Student: How does a binder grip a site that mixes positive charges, exposed backbone and small nonpolar patches? That is the problem on NsrR, an HTH-type transcriptional repressor from Aliivibrio salmonicida.

The target sequence: MQLTNFTDFGLRALIYLASLPKGELTSITVVTETFDVSRNHMVKIINKLGQEGFIKTVRGKNGGICLGRPADQIIIGEVIRSIEPFNIVNCAPEFCHITPACRLKTALAKAKQAFLDELDQHTIQDMLTENNELLILLKRV

The starting 64-residue minibinder: PLDPEDLADLSEDDFFDFFRAAMWLDNGGDFDELSDDEKRLARRYYPLYRENGFFEFVDVFFDQ

Predicted complex (target, then binder):
């Protein structure tokens, strides 16, 4: 199973914002230039994270964006549930209950849940604490 | 569908100012707290953004 680029860069954006000094804002322009992804794509990611409350905007000339919650309260599994479009093998309701495809669908749903249950044990803050090389690359150490 | 001509006068710099204002408003922010430039952009473009959806707005803008 591989996360989409949308979710991957969404998590990276949150980790980047979490690496900023307390109270420091950044601009949407800086975030869109920090990652190797199109401006169209990153703007959509930022919008989705804002809708879900993971980031917030500060209006005005001194405005920008920052985390919408403390980094130790942003659960990785919650972020993924909010922004990752999971595709599961779909079968017609009348066919699904009597075929091997129905058992496969059930097994895949259980695997997806186990994946998310594990990620529910981790926060954005944990990614900073456990990944000092990331902080060096983002120039925060 | 959003007409590209409705976005023809929106520069990229103004787009980012508008986008920040739109996110502020979407999260329940007070319009009166926006700067004068943000208010101007929001009056012009926020209704189009809400009517057509954000992804359509962004696709039309960056495909020009």
């Amino acid at each position: 199973m591989q996360l989409t680029n949308f979710t991957d860069f969404g998590l990276r954006a949150l980790i980047y914002l979490a690496s900023l000094p307390k109270g420091e804002l950044t601009s949407i322009t800086v975030v869109t230039e920090t990652f190797d992804v199109s401006r169209n794509h990153m703007v959509k990611i930022i919008n989705k994270l804002g809708q879900e409350g993971f980031i917030k905007t500060v209006r005005g000339k001194n405005g920008g964006i920052c985390l919408g919650r403390p980094a130790d309260q942003i659960i990785i599994g919650e972020v993924i549930r909010s922004i990752e479009p999971f595709n599961i093998v779909n079968c017609a309701p009348e066919f699904c209950h009597i075929t091997p495809a129905c058992r496969l669908k059930t097994a895949l749903a259980k695997a997806k849940q186990a994946f998310l249950d594990e990620l529910d044990q981790h926060t954005i803050q944990d990614m900073l604490t456990e990944n000092n090389e990331l902080l060096i690359l983002l120039k925060r150490v | 569908p959003l007409d590209p001509e409705d976005l023809a006068d929106l520069s990229e710099d103004d787009f980012f100012d508008f986008f920040r204002a739109a996110m502020w408003l979407d999260n329940g922010g007070d319009f009166d707290e926006l700067s004068d430039d943000e208010k101007r952009l929001a009056r012009r473009y926020y209704p189009l953004y809400r009517e057509n959806g954000f992804f359509e707005f962004v696709d039309v803008f960056f495909d020009q």

Tutor: Structures and outcomes here are all computed, with no lab measurement. Each step changes binder residues in the best design so far.

Student: Is predicted binding weaker or stronger with W24D+E33Y+E38H+F55Q?

Tutor: Weaker, so the starting design stays. Originally, binder W24 rests against target R59, E33 forms a salt bridge with that arginine, E38 hydrogen-bonds to target G60's backbone, and F55 touches target K44. The variant cannot be placed reliably, leaving the cause open.

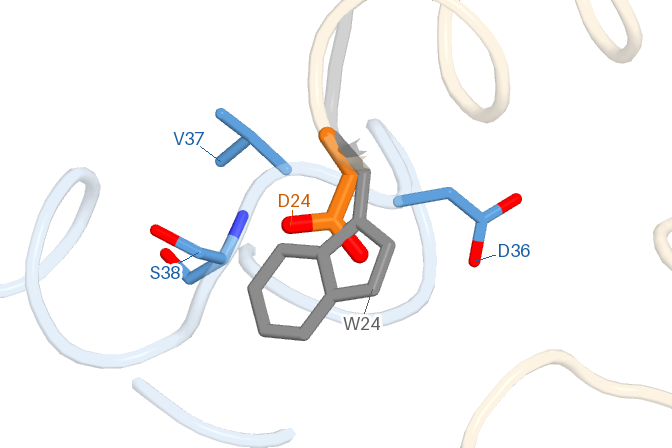
W24D near target D36, V37 and S38, with the old binder overlaid on the new pose (old side chain gray, new orange, target residues blue). Here and below, any dashes link polar atoms that lie close in one sampled model; the description keeps to bonds found in a majority of the models.

Student: Which is predicted to bind more tightly, M23H+W24S+L34Y+D59W or the start?

Tutor: The start. There, binder M23 lies against target G50 and T57, binder W24 and L34 meet target R59, and binder D59 pairs with target K44. Losing nonpolar contact and a charge pair may hurt, but the new pose is uncertain.

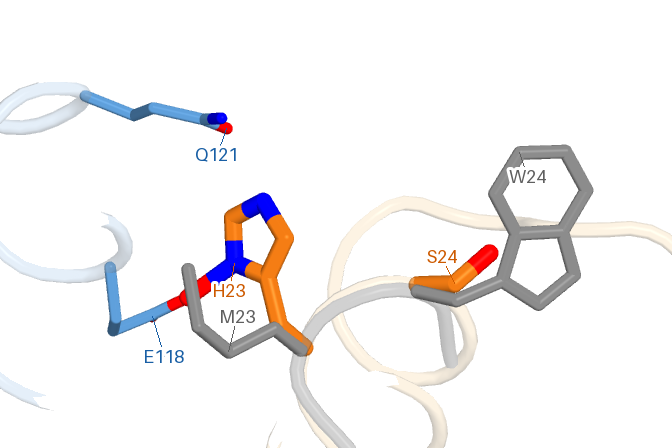
M23H+W24S near target E118 and Q121, with the old binder overlaid on the new pose.

Student: Is F16E+D17L+D37E neutral for predicted binding?

Tutor: Yes, roughly, and it is not kept. Binder F16 originally touches target I28, while binder D17 and D37 have no steady partner. No dependable pose shows what their replacements do.

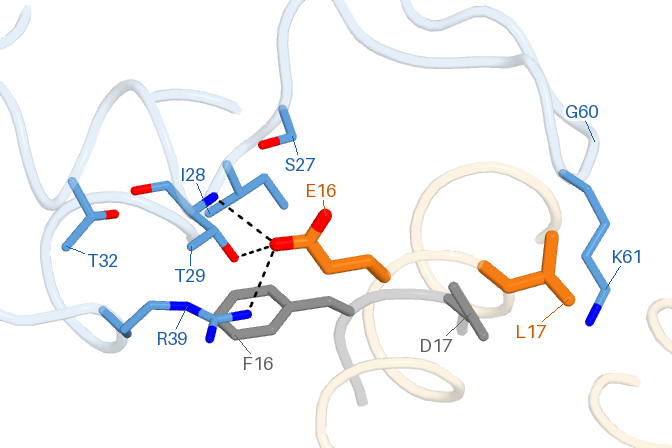
F16E+D17L with target I28, T29, R39 and K61.

Student: Weaker or stronger in prediction: M23L+F54H+F62Y?

Tutor: Neither, so the start stays. Binder L23 retains methionine's contacts. H54 gains a hydrogen bond to target N47 but gives up target V43 and K44, while binder Y62 adds contact with target V43. Gains and losses may cancel.

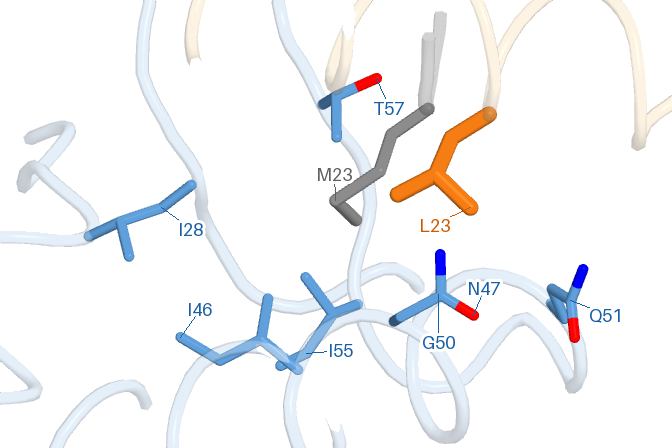
M23L with target N47, G50, Q51 and T57.

Student: Compare S11D+E12D+R20I+F62Y with the start: which is expected to hold more tightly?

Tutor: Neither; they look equivalent, and nothing carries forward. The shorter binder D12 loses the salt bridge to target R39, while binder I20 keeps target T57 and adds R59. Binder Y62 keeps phenylalanine's partners, and position 11 still has none.

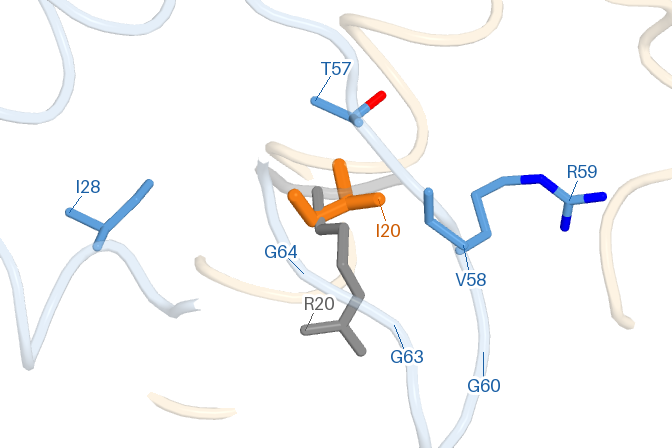
R20I with target T57, V58 and R59.

Student: Is F16E+L34F+D37E+F55D neutral in the predictions?

Tutor: No, it is highly beneficial and becomes the best design so far. Like phenylalanine, binder E16 touches target I28, but it also hydrogen-bonds to the backbone of target I28 and T29 and to T29's side chain, and pairs with target R39. A carboxylate suits such donors and positive charge. Binder F34 still meets target R59, binder D55 still meets target K44, and binder E37 has no steady partner. Yet F16E+D37E also appears in a neutral step, so credit belongs to the combination.

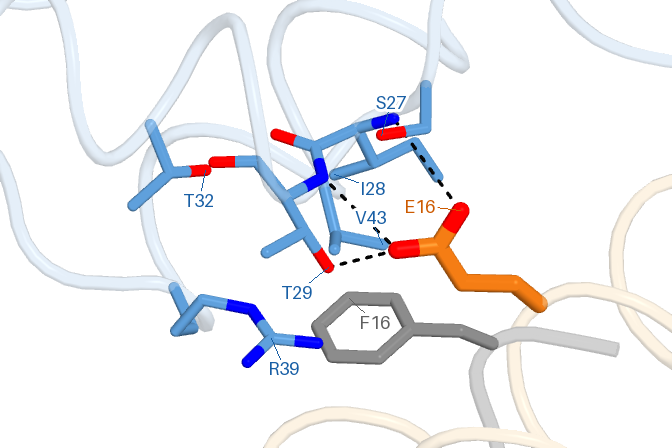
F16E with target I28, T29 and R39.

Student: Does F19V+M23Q+W24D+E38W make modelled binding weaker or stronger?

Tutor: Much weaker, so it is dropped. Beforehand, binder F19 covers target I28, I46 and N47, binder M23 touches target G50, and binder W24 and E38 engage target R59. Valine may be too small for that largely nonpolar patch, but the pose is unreliable and no change is isolated.

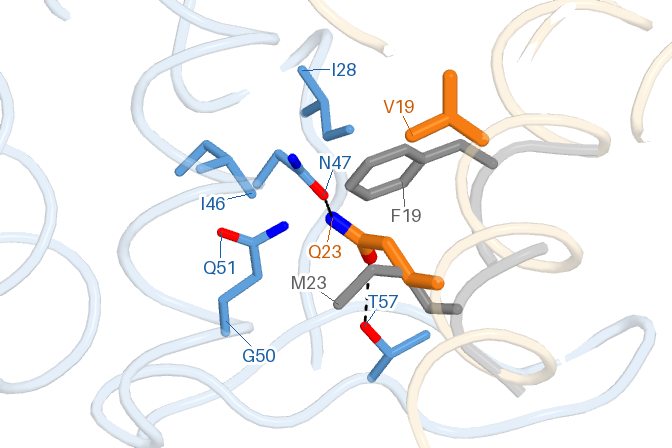
F19V+M23Q with target I28, I46, N47 and G50.

Student: Which has tighter predicted binding, N27L+V60A+F61Y or the best design so far?

Tutor: The variant, which takes over. Binder N27 has no steady contact, and L27 only grazes target G50 and Q51. Binder positions 60 and 61 stay off the interface. Nearby, binder M23 gains target N47 and Q51, and binder D26 hydrogen-bonds to that glutamine, so the benefit may be indirect.

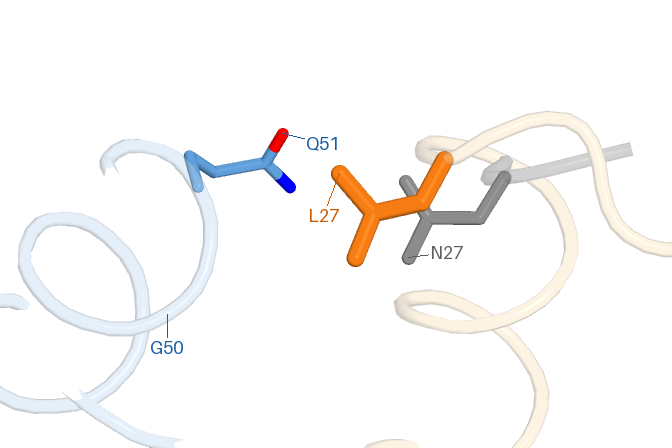
N27L with target G50 and Q51.

Student: Is R20Y+W24A+A42V neutral for computed binding?

Tutor: No, it is slightly beneficial, and all three carry forward. In the binder's second helix, R20 touches target T57, G63 and G64 and hydrogen-bonds to nearby backbone. Y20 instead spreads its ring across target I28, T57, V58, R59, G64 and I65. Binder A24 gives up most of tryptophan's contact with target R59, perhaps offsetting some gain, and binder V42 has no steady partner.

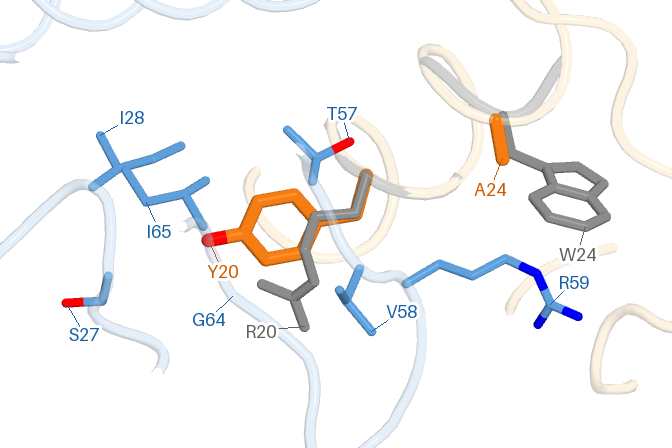
R20Y+W24A with target I28, T57, R59 and I65.

Student: Weaker or stronger, as modelled: A8S+D17L+Y20R+A24L?

Tutor: Much weaker, so it is discarded. Binder R20 recovers its backbone hydrogen bonds but loses the ring's broad coverage, and binder M23 and D26 let go of target Q51. Binder L17 reaches target G60 and K61, binder L24 meets target R59, and binder S8 stays clear. The drop exceeds the previous gain, suggesting that more than tyrosine is involved.

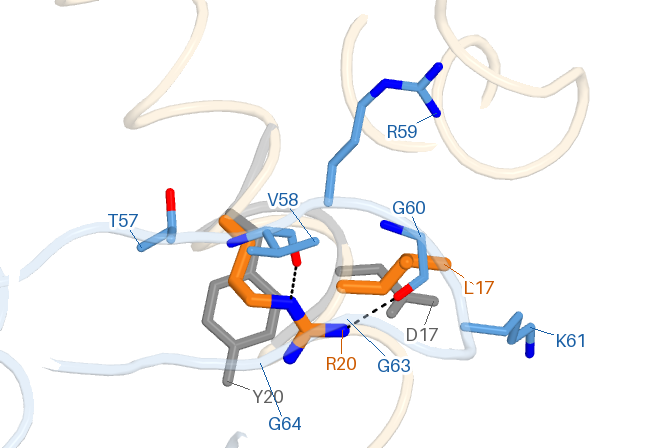
Y20R+D17L with target T57, V58, G60 and K61.

Student: Compare Y20S+E33Q+F34E with the best design so far: which is predicted to bind more tightly?

Tutor: The best design so far, by a wide margin. Binder S20 offers only a backbone hydrogen bond to target T57, plausibly leaving the ring's patch uncovered. Binder loop residues Q33 and E34 still reach target R59, but hydrogen bonds to target Q51 and G60 disappear.

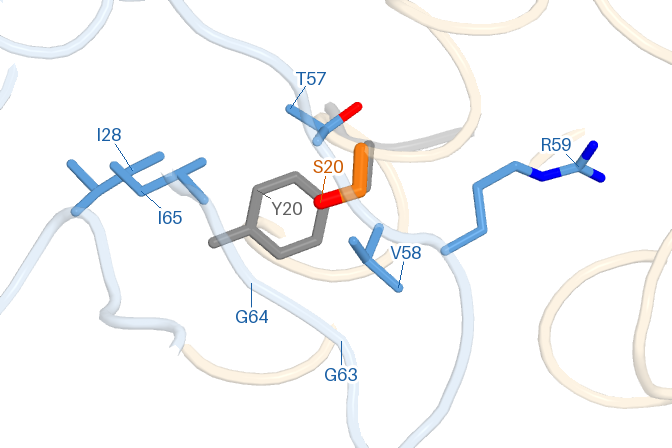
Y20S with target I28, T57, R59 and I65.

Student: Is M23H+F34E+D55M+V58Y expected to be neutral?

Tutor: No, it is strongly detrimental in prediction and is dropped. Binder H23 keeps target G50 and T57 but loses N47 and Q51, perhaps fitting less readily than flexible methionine. Binder E34 gains a salt bridge to target R59, binder Y58 hydrogen-bonds to target N47, and binder M55 stays on target K44. Extra polar contacts evidently guarantee nothing.

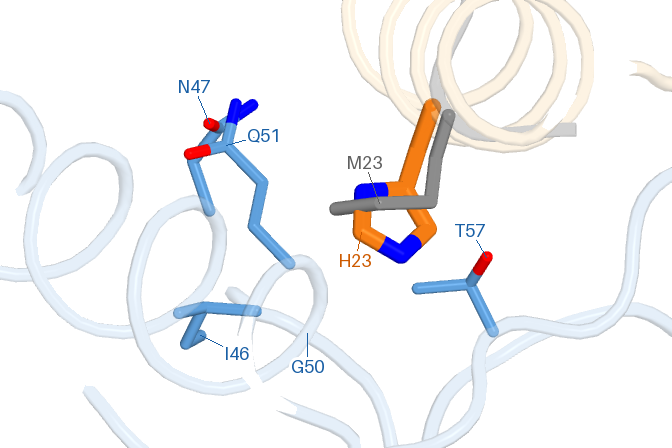
M23H with target N47, G50, Q51 and T57.

Student: Is predicted binding weaker or stronger with Y20L+L27P+D55Y?

Tutor: Slightly weaker, so it is not kept. Binder L20 holds target T57, R59 and G64, part of tyrosine's footprint, which may limit the loss. Proline may disturb the second helix, where binder M23 loses target G50 and Q51. Binder Y55 still touches target K44.

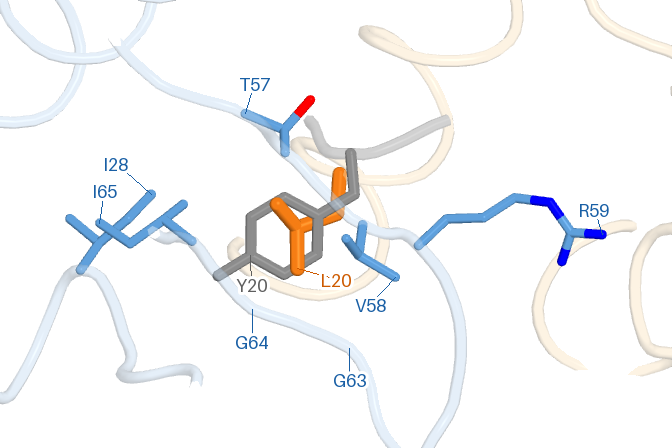
Y20L with target T57, R59 and G64.

Student: Which should bind more tightly in prediction, F19M+Y20Q+A21W+F54H or the best design so far?

Tutor: The best design so far, by a long way. The changes replace binder F19 and Y20, both against target I28, and binder F54, against target V43, K44 and N47. They also enlarge binder A21, which just brushes target R59. Lost aromatic packing is a plausible cause, though no trustworthy pose confirms it.

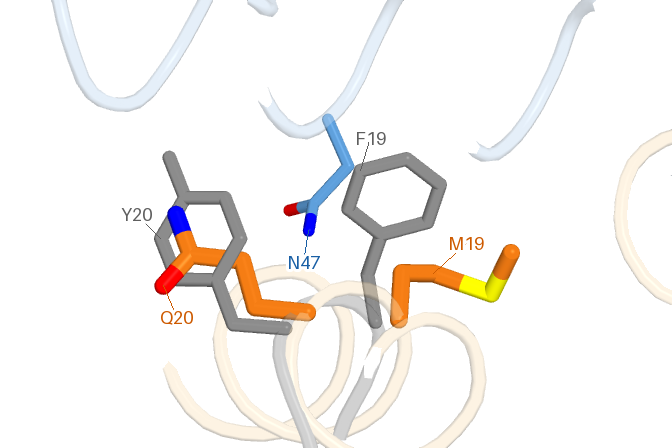
F19M+Y20Q near target N47, with the old binder overlaid on the new pose.

Student: Is F19R+D26Q+S35Y+D63Q neutral for modelled binding?

Tutor: No, it is very detrimental and is rejected. Arginine brings charge where binder F19 meets target I28, V43 and I46, which is probably costly. Binder D26's bond to target Q51 is also at stake, whereas binder S35 and D63 make only glancing contact. The variant's placement is uncertain.

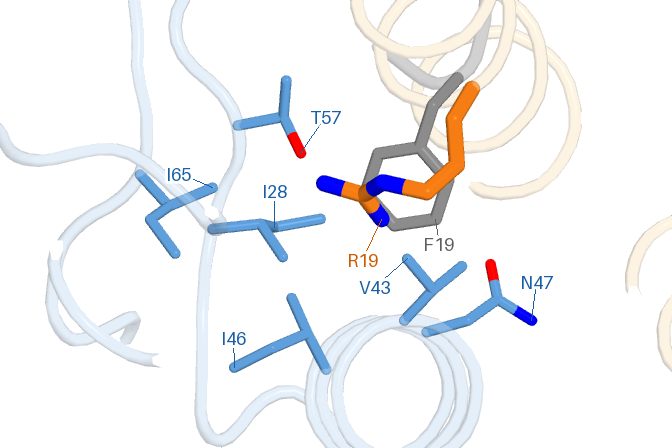
F19R with target I28, V43, I46 and N47.

Student: Which design is best overall?

Tutor: The one combining F16E+L34F+D37E+F55D, N27L+V60A+F61Y and R20Y+W24A+A42V. It is predicted to bind far better than the start, with moderate confidence in its interface.

Its sequence: PLDPEDLADLSEDDFEDFFYAAMALDLGGDFDEFSDEEKRLVRRYYPLYRENGFDEFVDAYFDQ

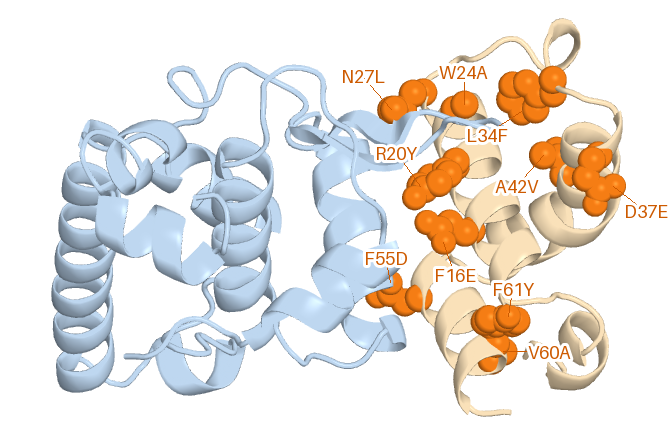
The final complex, with target pale blue, binder pale orange and side chains that differ from the start as orange spheres.

Student: What does this target want from a binder?

Tutor: The predictions favor a largely nonpolar center on the binder's second helix: F19 against target I28, V43 and I46, a broad ring like Y20 across the target's strands, and flexible M23 beside target G50 and Q51. From the fourth helix, binder F54, V58 and F62 cover the surface around target V43, while binder F34 rests on target R59.

Around that center they favor acids, with binder E16 at target R39, E38 at target R59 and G60, D59 at target K44 and N40, and D26 at target Q51. They disfavor combinations that shrink or charge binder position 19, put polar side chains at 23, or swap Y20 for serine, glutamine or arginine. Since the changes always come in groups, each of these preferences remains an inference.